How can an antibody grip a surface where charged side chains lie among nonpolar ones? Covering the greasy parts is favorable, but a charge stripped of water needs a new partner. This site on a bacterial class I SAM-dependent methyltransferase poses that problem. All structures and binding changes here are computed, not measured.

Target: MDAALPLELPLDINSVKGFLADSEGAALYRLAAEASDRGPCLEIGSYCGKSTVYLGSACKLMNNTLFAVDHHRGSEEHQPGEEYHDRELFDNRSQLMDSFHAFRTNMRAAQLEEHVVPVVAPTTVAARHWNTPLGLVFIDGGHSLEAALNDYRCWSRHIVPGGFLAIHDIFPNPEDGGQAPYDIYKLALASGQFELVEMVETLGILRRL

Starting antibody Fv: VH: QVQLQESGPGLVKPSETLSLTCTVSGFPINMHVLHWVRQAPGKGLEWLGVIHAGGNPFYNTPFTSRLTISVDTSKNQFSLKLSSVTAADTAVYYCARSTLFIFDHWGQGTLVTVSS VL: EIVLTQSPDFQSVTPKEKVTITCRASQSVQTQLHWYQQKPDQSPKLLIKHASTLQSGIPSRFSGSGSGTDFTLTINSLEAEDAATYYCQQGIPPQLTFGQGTKLEIK

Predicted structure:
Amino acid sequence: MDAALPLELPLDINSVKGFLADSEGAALYRLAAEASDRGPCLEIGSYCGKSTVYLGSACKLMNNTLFAVDHHRGSEEHQPGEEYHDRELFDNRSQLMDSFHAFRTNMRAAQLEEHVVPVVAPTTVAARHWNTPLGLVFIDGGHSLEAALNDYRCWSRHIVPGGFLAIHDIFPNPEDGGQAPYDIYKLALASGQFELVEMVETLGILRRL
Amino acid sequence: QVQLQESGPGLVKPSETLSLTCTVSGFPINMHVLHWVRQAPGKGLEWLGVIHAGGNPFYNTPFTSRLTISVDTSKNQFSLKLSSVTAADTAVYYCARSTLFIFDHWGQGTLVTVSS
Amino acid sequence: EIVLTQSPDFQSVTPKEKVTITCRASQSVQTQLHWYQQKPDQSPKLLIKHASTLQSGIPSRFSGSGSGTDFTLTINSLEAEDAATYYCQQGIPPQLTFGQGTKLEIK
């Protein structure tokens, strides 16, 4: 029997599909709680809602809002015939990947529907007329360089001074993983507009100056 | 340089309100998370509460009925009011700043004695 | 509420000894456990963050380890200036807690 459980999350986080280390999730929870002082939180790449449960629970604590941006058709590696294709997420009616049903199911189970606003669209569409200042942007979308650059460029400009940018799947060594998240991490630091606050496993946390 | 400095009366009578101010410099008060921590003589550190940059305070559970933390951004100050004090509230009071809930800067502390 | 229990409460130590202080959390805090040193009549000073990351400017004789509920601060080859009280701290919102402290005195 466990002597203690991690964060008091509203469901069994291991039942939610996705790749996020427990320590990275706990870091996102603390980050969203601190960022709630500066404005709403936004994530790109909600998928089935694993990170959304952590971020959304912190927003619920702080009476804040999380915007969960995802087109819900899967990334390149999730498509039929690719390495990470999941037949449970394939919608036979449309012949397309669809993670939104699982996402909604998890948001209801977690009792987060009053604090999480899904934005079901590609990043460029969702951002086109965006004007709300943000306390946190979490980038966990597609891993091509073009997708990562779109996420960074579309959303980083909306982070208020003192707000945060978090980037998942940073692998400085190309033998450990894809380089697109690492490239936008380096771009953010080189811009002079962000400083590194903390690295937690593959999660990079930067503050807007 | 980041600096925090506590000020207020060193002596407070029982049943009255303890009131302290922390004046900050070297950082914008409205972009950081600020706390009050106290230490009774010969005892350990006790977290009292926090005010987030947006002005919402959170209090340690035993203090929720007596404690008020507030911020005045125009003066670069935040304050503590603790009502209905007793001798048990005699302590050194620190203001402190955190980043991601790790304390990175502390004031010098100020002793407040609760005594008739 | 997450309660942090340190052991021992007090230890009389000899210079050059290895000293070990423990902190046990009532619930998992993963690696979000931090250590502070407080010398007499001074404010606390951050030593170690995230269980094991040494803060800049802190001597390498200090180290930390652990995750989940069980954590250790170690001083390899104690120096006289290390006579102080040591606190562990966790900060999972909305509540922050400190351990009760461990006082080290030089024999």

Numbering is sequential along each chain. Each candidate is built on and compared with the baseline, the best design so far, and its substitutions carry forward only if it improves on that design.

## Candidate 1

Were the antibody to carry light-chain Q32W + P93Y, how would it fare?

Result: Likely far worse. In the baseline, light-chain Gln32 hydrogen-bonds to target Arg30, and light-chain Pro93 rests against target Tyr29, Arg30 and Ala33. The variant cannot be placed reliably, so crowding by either large ring is only a guess.

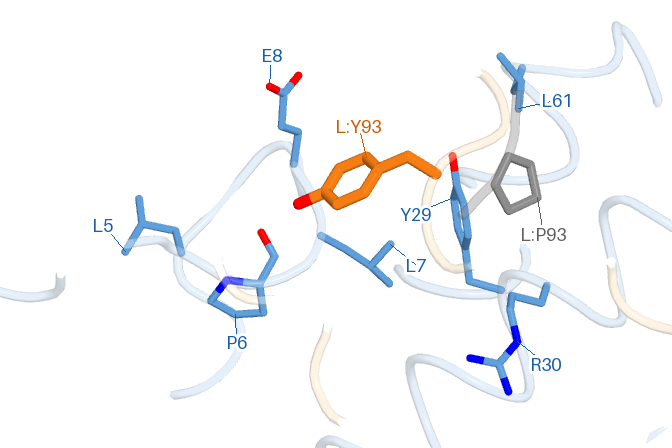
Light-chain P93Y overlaid on the earlier pose near target Tyr29 and Arg30, with the old side chain gray, the new one orange and target residues blue. The close-ups each come from a single predicted structure, whose polar contacts are dashed; the text counts only contacts that most of the models share.

## Candidate 2

True or false: heavy-chain N56T + light-chain Q30I strengthens predicted binding?

Result: True, and both enter the baseline. Light-chain Ile30 keeps glutamine's contact with target Asp22 and adds Ser23. Heavy-chain Thr56 grazes target Asp37, where asparagine had no steady partner, and the light chain gains packing against target Pro6. Broader contact may explain the gain, but neither substitution can be credited alone.

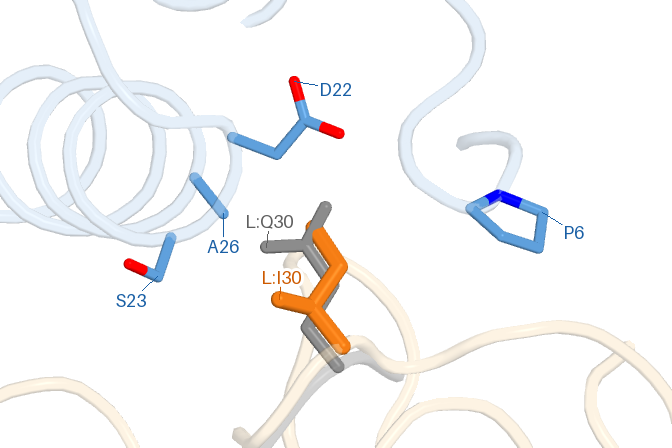
Light-chain Q30I beside target Asp22, Ser23 and Ala26.

## Candidate 3

Does the heavy-chain M31N variant bind more tightly or more loosely?

Result: Far more loosely, by prediction. Both residues at this CDR-H1 position touch target Gly162 and bond through the backbone to Arg38, so the contacts explain little. Perhaps a polar amide costs more to bury than methionine.

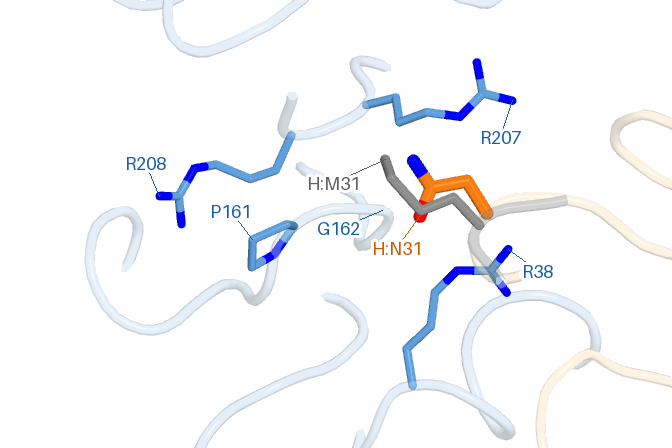
Heavy-chain M31N near target Arg38, Pro161 and Gly162.

## Candidate 4

Does heavy-chain F101Y help or harm binding?

Result: It is predicted to harm it greatly. Heavy-chain Phe101, in CDR-H3, lies against target Arg30, while the tyrosine variant finds no dependable placement. The added hydroxyl may lack room or a partner.

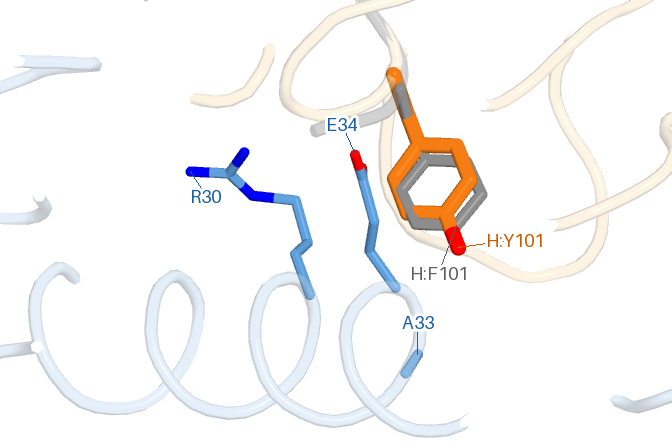
Heavy-chain F101Y overlaid on the earlier pose beside target Arg30, Ala33 and Glu34.

## Candidate 5

How would the antibody fare with light-chain Q32A?

Result: Likely better, and Ala32 joins the baseline. This CDR-L1 position gives up its hydrogen bond to target Arg30 and its contact with Ala26, but still touches Arg30. Elsewhere, light-chain Lys49 gains a salt bridge to target Glu198, while some packing is lost. A smaller side chain may let the surfaces settle more comfortably.

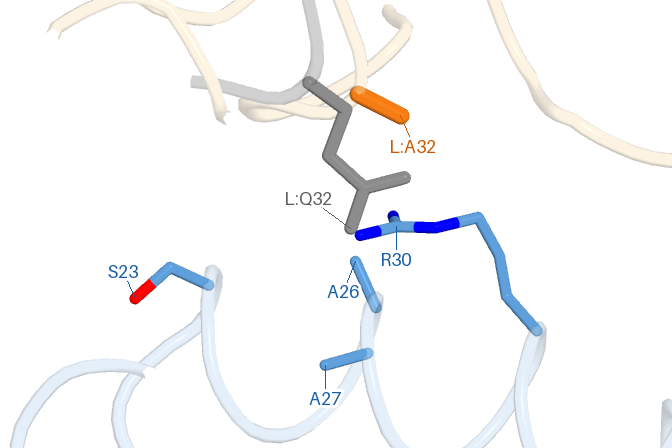
Light-chain Q32A beside target Ala26 and Arg30.

## Candidate 6

True or false: heavy-chain H52L strengthens binding?

Result: True, predicted binding improves, and Leu52 is carried forward. Both side chains sit against target Asp37 from CDR-H2, so the contacts leave the cause open. Leucine may fit better or shed water more easily than histidine.

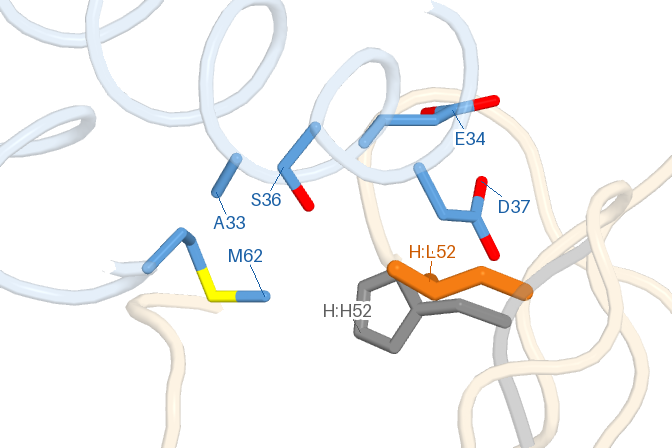
Heavy-chain H52L near target Glu34 and Asp37.

## Candidate 7

Would heavy-chain G54A tighten or loosen binding?

Result: Neither; computed binding is about the same, so glycine stays. Alanine keeps the backbone hydrogen bond to target Asp37 and adds packing there. The loop apparently accepts a methyl group without profiting from it.

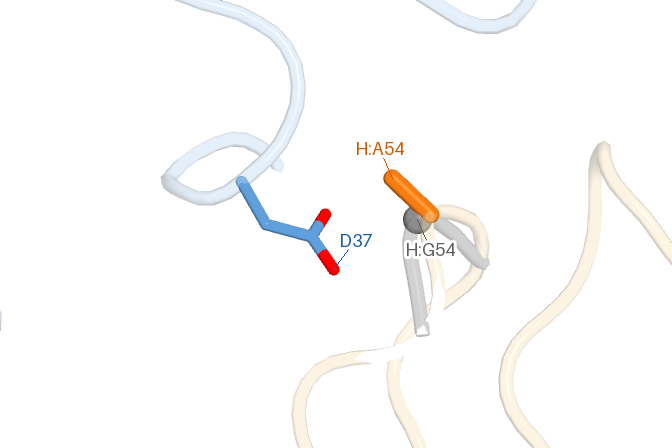
Heavy-chain G54A beside target Asp37.

## Candidate 8

Plainly, does heavy-chain A53R help or harm?

Result: It harms predicted binding severely. Alanine only brushes target Asp37 and Arg38. Arginine forms a salt bridge with target Glu195 but approaches the like charge of Arg207, and heavy-chain Gly55 and Thr56 lose contacts with target Asp37. Repulsion and a disturbed loop probably outweigh the new pairing.

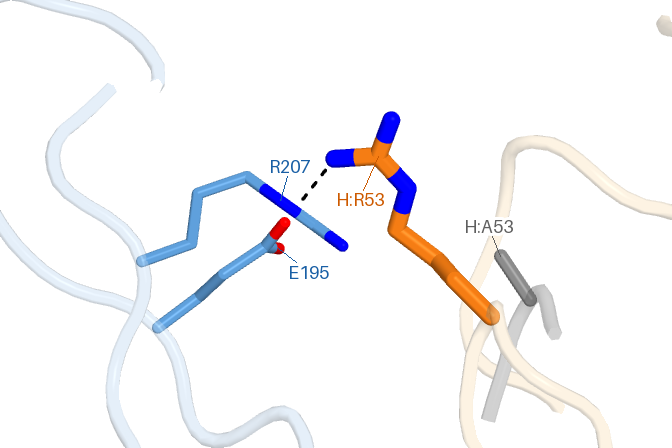
Heavy-chain A53R near target Glu195 and Arg207, with the old binder overlaid on the new pose.

## Candidate 9

With heavy-chain V33S + light-chain P94F, how would the antibody compare?

Result: Likely on par, so neither is kept. Heavy-chain Ser33 replaces valine's packing against target Glu34 with a hydrogen bond. Light-chain Phe94 trades proline's contact with target Leu61 for Ala4, Ala33 and Met62. The changes could each be neutral, or could cancel.

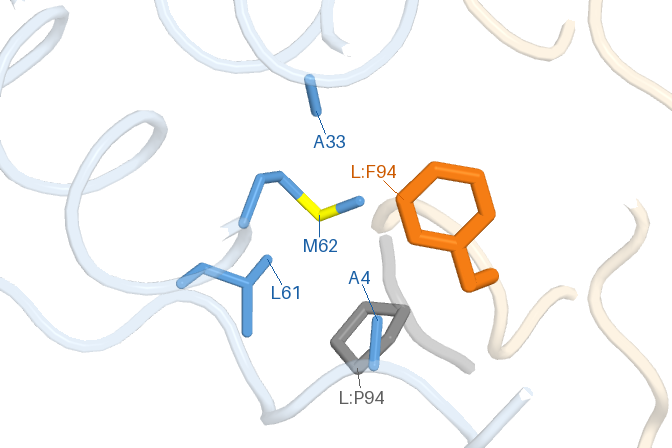
Light-chain P94F among target Ala4, Ala33, Leu61 and Met62.

## Candidate 10

True or false: heavy-chain G54L + L100F strengthens binding?

Result: False; modelled binding is far weaker. In the baseline, heavy-chain Gly54 bonds to target Asp37, while heavy-chain Leu100 nestles among target Arg30, Leu31, Glu198 and Ile205. The variant docks differently, with its Leu54 at target Val197 and its Phe100 at target Gly192, Phe194 and Leu209. Either enlargement might spoil the original fit.

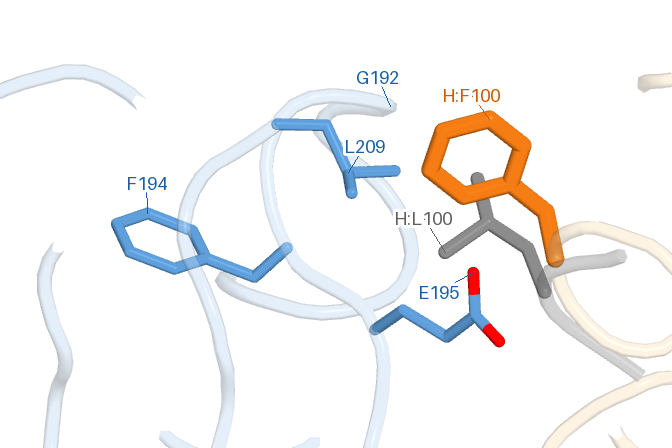
Heavy-chain L100F near target Gly192, Phe194 and Leu209, with the old binder overlaid on the new pose.

## Candidate 11

Does light-chain H50V give a tighter or looser grip?

Result: Neither, by prediction, and histidine stays. This CDR-L2 position loses its hydrogen bond and packing with target Glu198, and valine only skims Arg30 and Val200. Neighboring light-chain Lys49 gains packing against that glutamate, which may compensate.

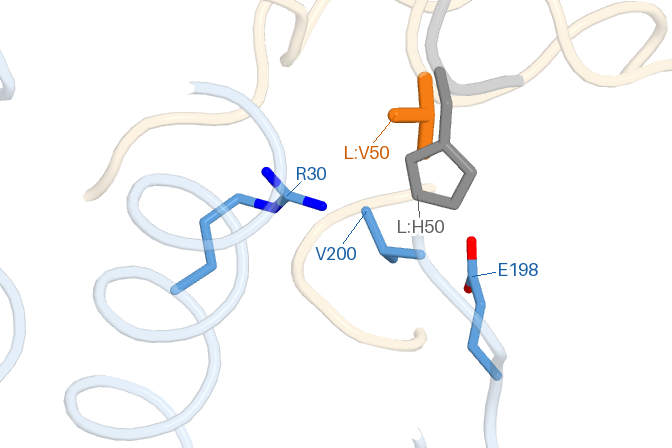
Light-chain H50V near target Arg30, Glu198 and Val200.

## Candidate 12

Is heavy-chain N30T a help or a harm?

Result: Neither, really, in the prediction. Both residues hydrogen-bond to target Arg38 through the backbone, which probably makes the side chain less important. Asparagine remains.

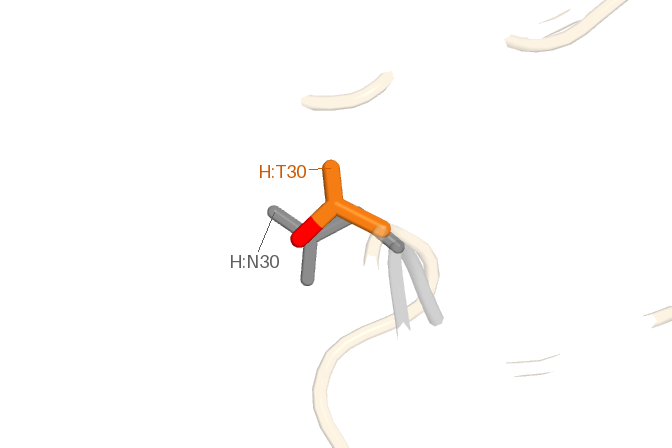
Heavy-chain N30T, with no target residue close enough to draw.

## Candidate 13

Were it to carry heavy-chain F58I + light-chain I30Y, how would the antibody fare?

Result: Likely level with the baseline, which stands. Heavy-chain Ile58 touches target Met62 as phenylalanine does. Light-chain Tyr30 retains target Asp22 and Ala26 and adds Leu7. Both appear to do much the same job as the residues they replace.

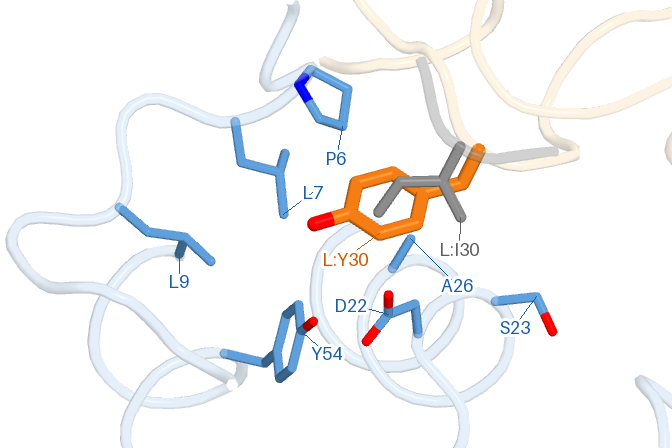
Light-chain I30Y near target Leu7, Asp22 and Ala26.

## Candidate 14

True or false: light-chain I92M strengthens binding?

Result: False; predicted binding is essentially unchanged, and isoleucine stays. This CDR-L3 side chain moves from target Pro6 and Leu7 to Tyr29 and Arg30, seemingly exchanging one patch for another of similar worth.

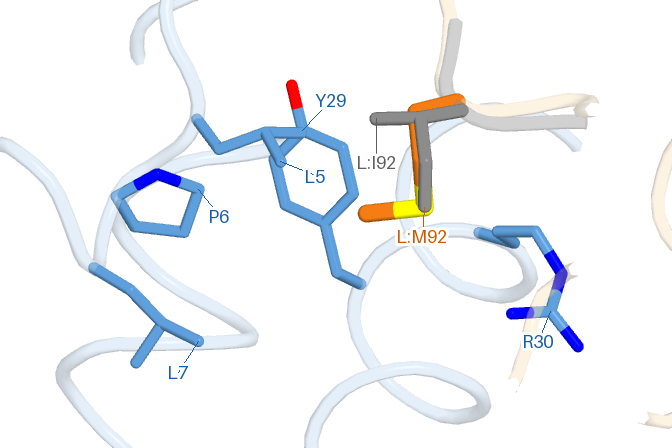
Light-chain I92M among target Pro6, Leu7, Tyr29 and Arg30.

## Candidate 15

Does heavy-chain L100R + light-chain S28W make binding tighter or looser?

Result: Much looser, as computed. The pose changes. Heavy-chain Arg100 leaves leucine's niche, including backbone bonds to target Arg30 and Glu34, for Leu189 and Gly192. Light-chain Trp28 meets target Asp183, Lys186 and Leu187, whereas serine had no steady contact. A charge may suit the partly nonpolar niche poorly, though the two effects cannot be separated.

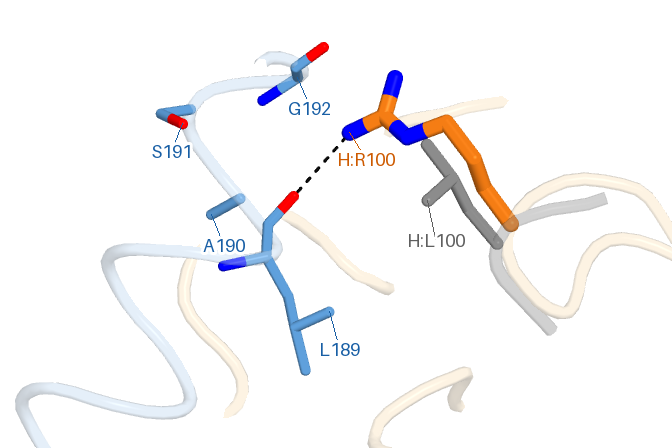
Heavy-chain L100R near target Leu189 and Gly192, with the old binder overlaid on the new pose.

## Candidate 16

Does heavy-chain L52T + G55E help or harm?

Result: It is expected to harm binding. Heavy-chain Thr52 keeps leucine's contact with target Asp37 and adds a hydrogen bond. However, heavy-chain Glu55 loses glycine's backbone bond to that aspartate, and heavy-chain Thr56 loses its packing there. Placing an acid beside an acid, or removing a flexible glycine, may unsettle the loop.

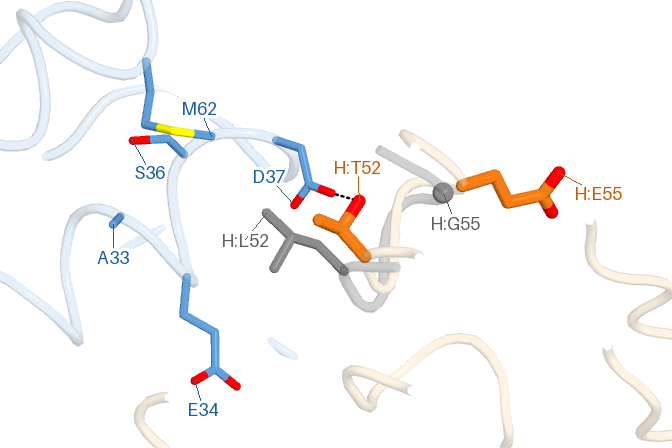
Heavy-chain L52T + G55E near target Glu34 and Asp37.

## Candidate 17

How would the antibody fare with heavy-chain F101V?

Result: Likely far worse. Phenylalanine covers target Arg30 and Glu34, whereas valine merely grazes Met62 in a different pose. Taken with the tyrosine variant, this suggests a need for both the ring's breadth and its nonpolar tip.

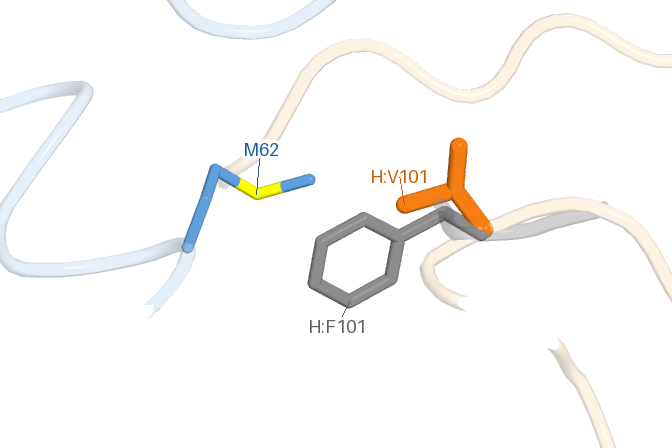
Heavy-chain F101V near target Met62, with the old binder overlaid on the new pose.

## The final design

The best design is candidate 6, which carries heavy-chain H52L + N56T and light-chain Q30I + Q32A. It is predicted to bind far better than the start, with a confidently modelled interface.

Final sequence: VH: QVQLQESGPGLVKPSETLSLTCTVSGFPINMHVLHWVRQAPGKGLEWLGVILAGGTPFYNTPFTSRLTISVDTSKNQFSLKLSSVTAADTAVYYCARSTLFIFDHWGQGTLVTVSS VL: EIVLTQSPDFQSVTPKEKVTITCRASQSVITALHWYQQKPDQSPKLLIKHASTLQSGIPSRFSGSGSGTDFTLTINSLEAEDAATYYCQQGIPPQLTFGQGTKLEIK

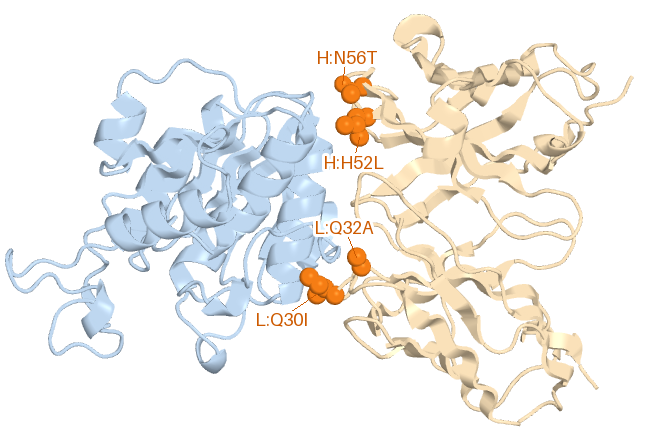
The final complex, with the target pale blue, the binder pale orange and side chains that differ from the start as orange spheres.

## What the target wants

The predictions favor a closely fitted nonpolar center: heavy-chain Leu100 against target Leu31 and Ile205, and heavy-chain Phe101 across target Arg30 and Glu34. They also prefer methionine to asparagine at heavy-chain position 31.

Around target Asp37, they favor a compact, uncharged loop, with packing from heavy-chain Leu52 and hydrogen bonds from heavy-chain Gly54, Gly55 and Thr56. On the light chain, small Ala32 suits target Arg30, Ile30 covers target Asp22 and Ala26, and Lys49 pairs with target Glu198.

Heavy-chain positions 30 and 54 and light-chain positions 50 and 92 tolerate the modest single changes tried. The predictions argue against tyrosine or valine at heavy-chain position 101 and arginine at 53. With less certainty, since these came in pairs, they also discourage bulk or charge at heavy-chain position 100, an acid at 55, and large rings at light-chain positions 32 and 93.